Target, serine acetyltransferase from Pseudomonadota: MAPVLLYRFGSITSNFKIYPLGSLFSLLNRLLFGIEISRFCKIGPGLCIPHPMGVIIGANSIGSNCIIFQGVTIGSKEIDFPVIRKLRPTIGNNVVIGAGAKILGGIYIADDTTIGANAVVTRDILEGGFTYVGIPATRLENND

Starting binder, a 112-residue nanobody (VHH): EVQLVESGGGLVQAGGSLRLSCVASGIDIEDTAVAWYRQPPGNERDWVATIKDDRTAYADSVKGRFTVSRDNAKNTLYLQMNSLEPEDTATYYCWDYYDMIWGQGTLVTVSS

Co-folded model of the target and the binder:
Amino acid sequence: MAPVLLYRFGSITSNFKIYPLGSLFSLLNRLLFGIEISRFCKIGPGLCIPHPMGVIIGANSIGSNCIIFQGVTIGSKEIDFPVIRKLRPTIGNNVVIGAGAKILGGIYIADDTTIGANAVVTRDILEGGFTYVGIPATRLENND
Amino acid sequence: EVQLVESGGGLVQAGGSLRLSCVASGIDIEDTAVAWYRQPPGNERDWVATIKDDRTAYADSVKGRFTVSRDNAKNTLYLQMNSLEPEDTATYYCWDYYDMIWGQGTLVTVSS
């Protein structure tokens, strides 16, 4: 909860062209909580990060009511300075991302997707409501 | 400023067809994932269909009846709705996942 508030303050400072202050909020997040959130990532309401340690969020956007556990990396496969949005993930609504998962590249993750712990997702998930696990991540077959 | 403007809604009889349009400005829809959602009267918004990089996905309730497409030259997202049922009655919205922007919606009413 607190790391998301620091992110939102950093985002606000960018909107008002107070860039040095925004960088300070990002630094405080790293020092206090062990989390890195791109200030250019758009994050919807209700994001919950129960254990922020080791979380790196370099997505284009994250929808509403998502849950991201510790050690999750969301970002491009390559260094993109300046930010190249085609190289970064886009996360839908109500997505749960299990501890240690890696979501990499210019991919889209559909609403209501569950990503299992330590899964590596490098391909689009366009149909929601399913759980993906493994390296590389594949859909679990679950009829019940 | 990113804007999405839906159109094409109206009253149609069950079994009929309707095509919705969503014109985008301020962003190229080719560069993002865009989707249709619908909100039935008195209910929450439900996902309908998504398109990204010429790949498409559909909710189970509309598979085989609805087709999402886009025209990149016109920066327009389409939803072709066939074999309409009264349960398809809703306000239909387009959504830009990158910018997290909704359109204003267009009402579709399917009479029995």

The site lay mostly on target loops, around K42, N60 to G63, T90, G106 to D111 and D124 to E127, with R85 and K86 in a helix. Initially, the binder's CDR3 reached target K42, N60 to G63, R85 and Y108, CDR1 met target K86 and Y108, and CDR2 mainly faced the target's D124 to E127 stretch. Numbering is sequential along each chain and follows no antibody scheme. All structures and binding effects described here came from computation, not measurement. Each substitution was made in the best design so far, called the reference.

## Round 1: D31->Y

In the D31->Y variant, predicted binding was about as strong as in the reference. This CDR1 aspartate had packed against target K86 and formed a salt bridge with it, whereas tyrosine found no lasting partner. The bridge appeared dispensable, but with nothing gained, D31 stayed.

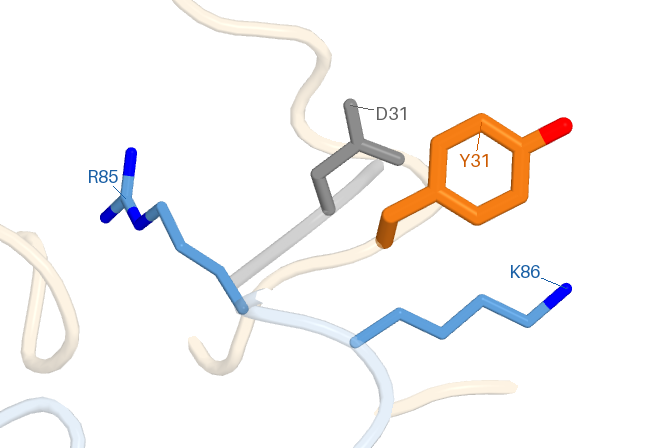
D31->Y near target R85 and K86, with the old side chain in gray, the new one in orange and target residues in blue. These views use one predicted model apiece and draw its polar contacts as dashes; the text goes by what most predictions agree on, which may be fewer bonds.

## Round 2: T56->E

The T56->E substitution was predicted to leave the nanobody about as able to bind, and was not kept. Threonine and glutamate alike only grazed target L126, suggesting that this CDR2 position was too peripheral for the added charge to matter.

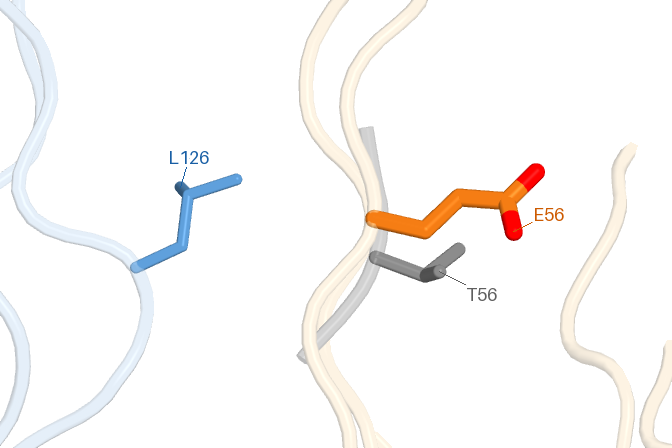
T56->E beside target L126.

## Round 3: D28->S

In silico, D28->S made no appreciable difference to affinity. Neither side chain at this CDR1 position stayed in contact with the target, so there was no evident interaction to lose or gain. The reference was unchanged.

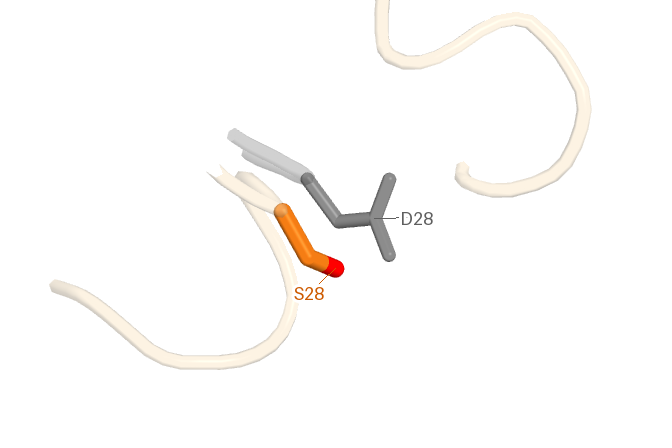
D28->S, with no target residue near enough to be drawn.

## Round 4: M100->L

Grafting M100->L onto the reference improved its predicted grip on the target. In CDR3, methionine had lain against target K42, S61, I62 and G63. Leucine kept K42 and S61 and exchanged the others for target I43, while binder R55 gained packing against target D124. The branched, less flexible leucine may have fitted these loops at a smaller cost in lost motion. It was carried forward.

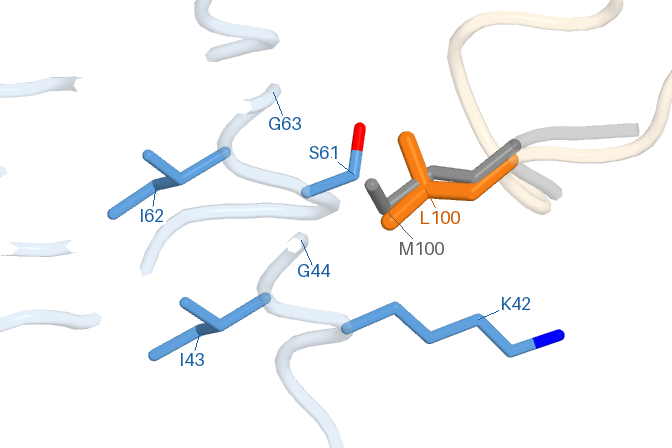
M100->L among target K42 to G44 and S61 to G63.

## Round 5: A57->Y

Engineered into the reference, A57->Y loosened modelled binding and was discarded. Alanine and tyrosine each rested against target L126, so the larger CDR2 residue gained no new partner. Meanwhile, binder R55 stopped packing against target D124, and binder Y98 lost its backbone hydrogen bond to target R85 and its packing against target T90. The bulky ring may have shifted the nanobody enough to disturb CDR3.

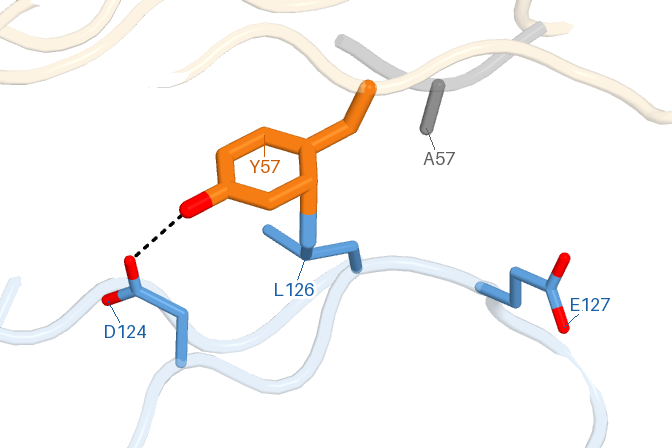
A57->Y near target D124, L126 and E127.

## Round 6: Y97->H

Y97->H was flagged as a probably tighter binder than the reference in the predictions, and was carried forward. Histidine preserved this CDR3 position's backbone hydrogen bond to target S61, along with hydrogen bonding and packing to target Y108. It gave up tyrosine's packing against target T90 and G92 and its hydrogen bond to target D111, and binder R55 ceased packing against target D124. These losses did not explain the gain, although a smaller polar ring may have been easier to accommodate.

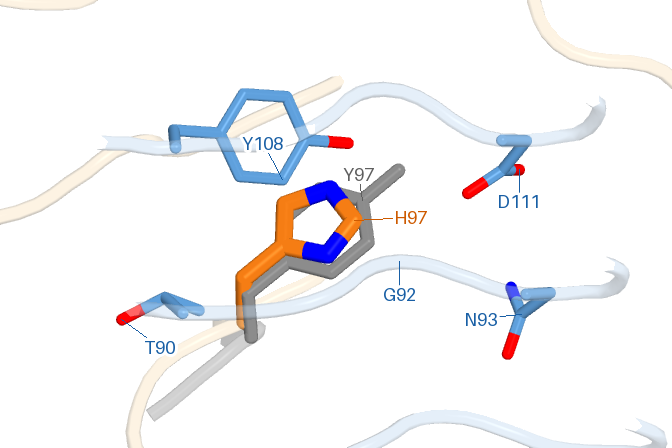
Y97->H with target T90, G92, N93, Y108 and D111.

## Round 7: R55->D

In the R55->D variant, the computed association was roughly as strong as in the reference. The CDR2 arginine had formed a salt bridge with target D124 and leaned on target L126; aspartate instead placed a negative charge near D124. Such a reversal would ordinarily be unfavorable, and the contacts did not show why it was tolerated. R55 was retained.

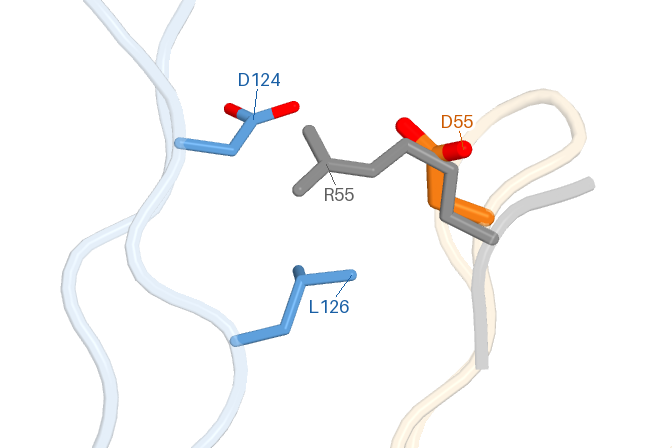
R55->D beside target D124 and L126.

## Round 8: L100->Y

The L100->Y substitution was expected to leave the nanobody far less able to bind, and was rejected. Tyrosine still lay against target K42 and S61 but met G44 in place of I43, and binder Y98 lost its packing against target R85. A long, rigid aromatic side chain was probably too large for the space that leucine occupied, unsettling the neighboring part of CDR3.

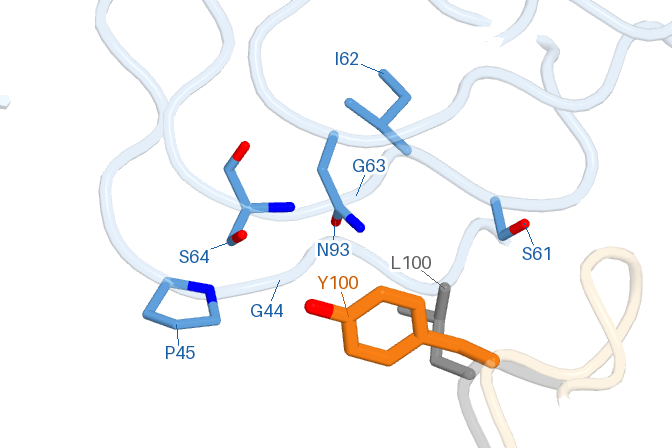
L100->Y among target G44, P45, S61 to S64 and N93.

## Round 9: A33->V

In silico, A33->V raised affinity for the target. This CDR1 residue packed against target Y108 before and after the change. Valine's extra methyl groups plausibly covered the aromatic ring more fully, improving an existing hydrophobic contact. V33 joined H97 and L100 in the new reference.

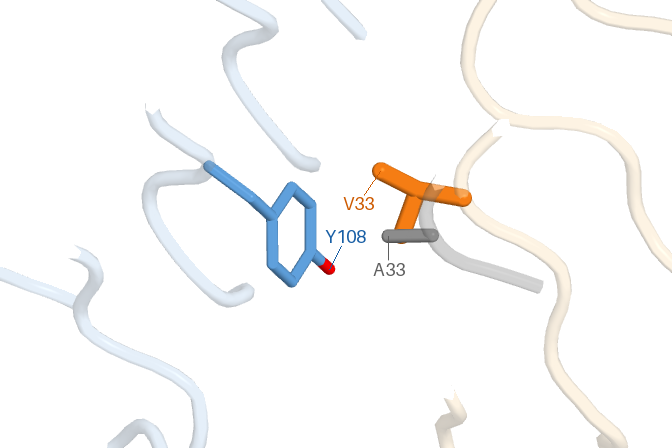
A33->V next to target Y108.

## Round 10: D99->N

Introducing D99->N into the reference left its predicted grip essentially unchanged. The CDR3 aspartate had formed salt bridges with target K42 and R85, whereas the neutral asparagine simply packed against K42. Binder T50 gained packing against target Y108, which may have compensated, or the bridges may have contributed little. D99 stayed.

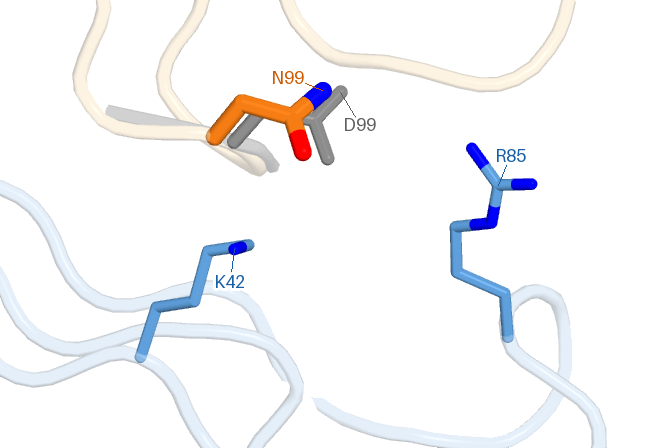
D99->N with target K42 and R85.

## Round 11: H97->N

Built into the reference, H97->N preserved modelled binding but was not adopted. Asparagine maintained the backbone hydrogen bond to target S61 and the interactions with target Y108, adding packing against target T90 and a hydrogen bond to the backbone of target I91. These additions brought no clear benefit. What histidine and asparagine shared, a polar side chain smaller than tyrosine, seemed to matter more.

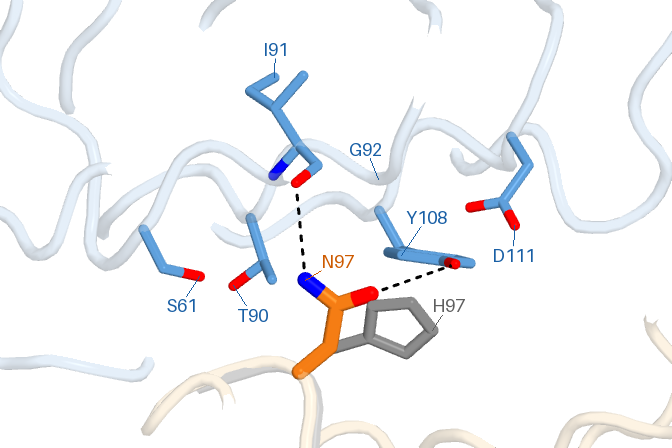
H97->N among target S61, T90 to G92, Y108 and D111.

## Round 12: Y58->K

Y58->K emerged as probably indistinguishable from the reference in predicted binding. Like tyrosine, lysine at this CDR2 position only brushed target E127, and it formed no salt bridge despite its complementary charge. Y58 was retained.

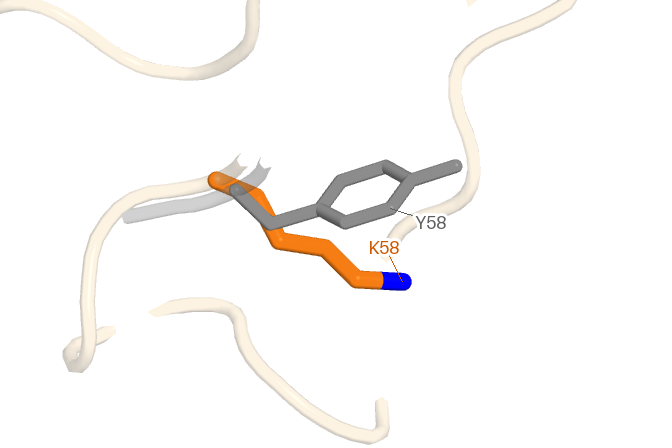
Y58->K, with no target residue close enough to appear.

## Round 13: D99->G

In the D99->G variant, computed binding remained about as strong as in the reference. Glycine lost the salt bridges to target K42 and R85 and scarcely reached K42, while binder D53 no longer sat near the like charge of target D124. That relief may have offset the loss, but together with the asparagine result, this suggested that the bridges were not essential. The reference stood.

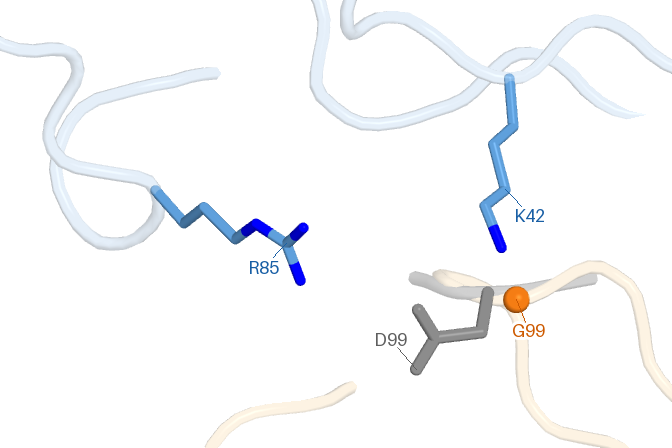
D99->G near target K42 and R85.

## Round 14: D31->T

The D31->T variant was predicted to be about as capable of binding as the reference, and was set aside. Threonine gave up the salt bridge to target K86 and made no persistent contact. As with tyrosine here, the loss cost little, perhaps because water competes effectively for surface charges.

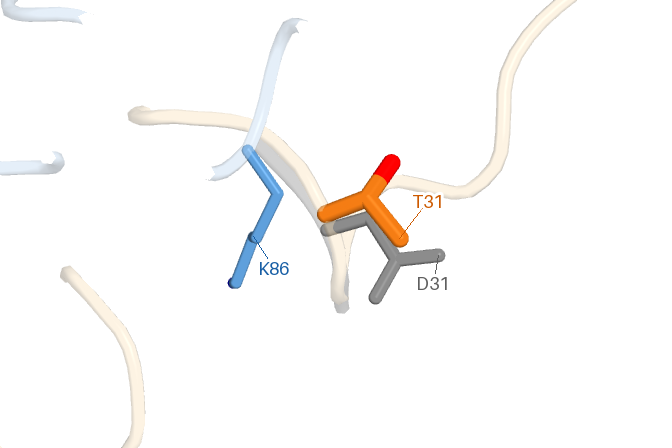
D31->T beside target K86.

## Round 15: L100->P

In silico, L100->P sharply lowered affinity, so leucine was kept. Packing against target K42, I43 and S61 dwindled to a glancing contact with K42. Proline's short ring probably could not fill the space, and its constrained backbone may also have distorted CDR3.

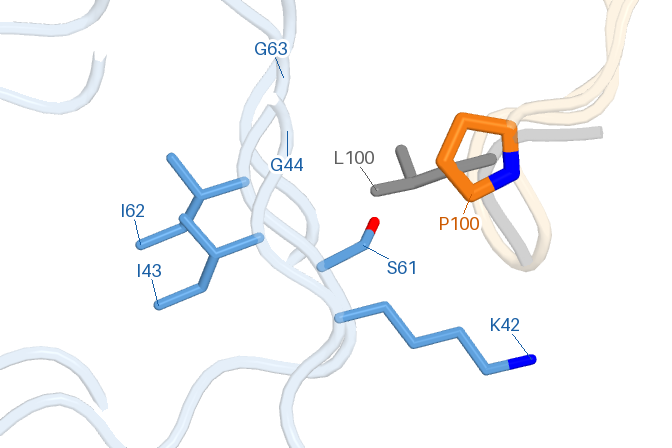
L100->P among target K42 to G44 and S61 to G63.

## Final design and preferences of the site

The best design combined A33->V, Y97->H and M100->L, and was predicted to bind far better than the starting nanobody, with a confidently modelled interface.

Final sequence: EVQLVESGGGLVQAGGSLRLSCVASGIDIEDTVVAWYRQPPGNERDWVATIKDDRTAYADSVKGRFTVSRDNAKNTLYLQMNSLEPEDTATYYCWDHYDLIWGQGTLVTVSS

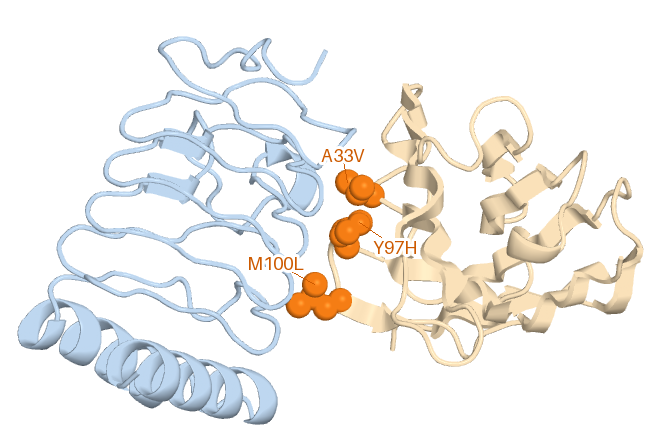
The final complex, with the target in pale blue, the binder in pale orange and the substituted side chains V33, H97 and L100 as orange spheres.

The predictions favored well-sized side chains at two patches. Against target K42, I43 and S61, binder position 100 did best with a medium, branched aliphatic residue: leucine surpassed methionine, while tyrosine and proline were far worse. Around target Y108, they favored valine over alanine at binder position 33, and a compact polar residue, histidine or asparagine, at position 97, hydrogen bonded to Y108 and through its backbone to target S61.

Binder K52 engaged target G106 to Y108 and D124, and binder Y98 met target R85 and T90. In the framework, Y37 hydrogen bonded to target D111, and W47 and K63 contacted target E127. None of these was varied, so their preferences remained untested.

The salt bridges of binder positions 31, 55 and 99 could be given up one position at a time with little predicted effect, and substitutions at peripheral positions 28, 56 and 58 were neutral. Overall, the predictions favored refining the fit over adjusting charge, keeping binder position 57 small beside target L126, and avoiding a bulky aromatic residue or proline at binder position 100.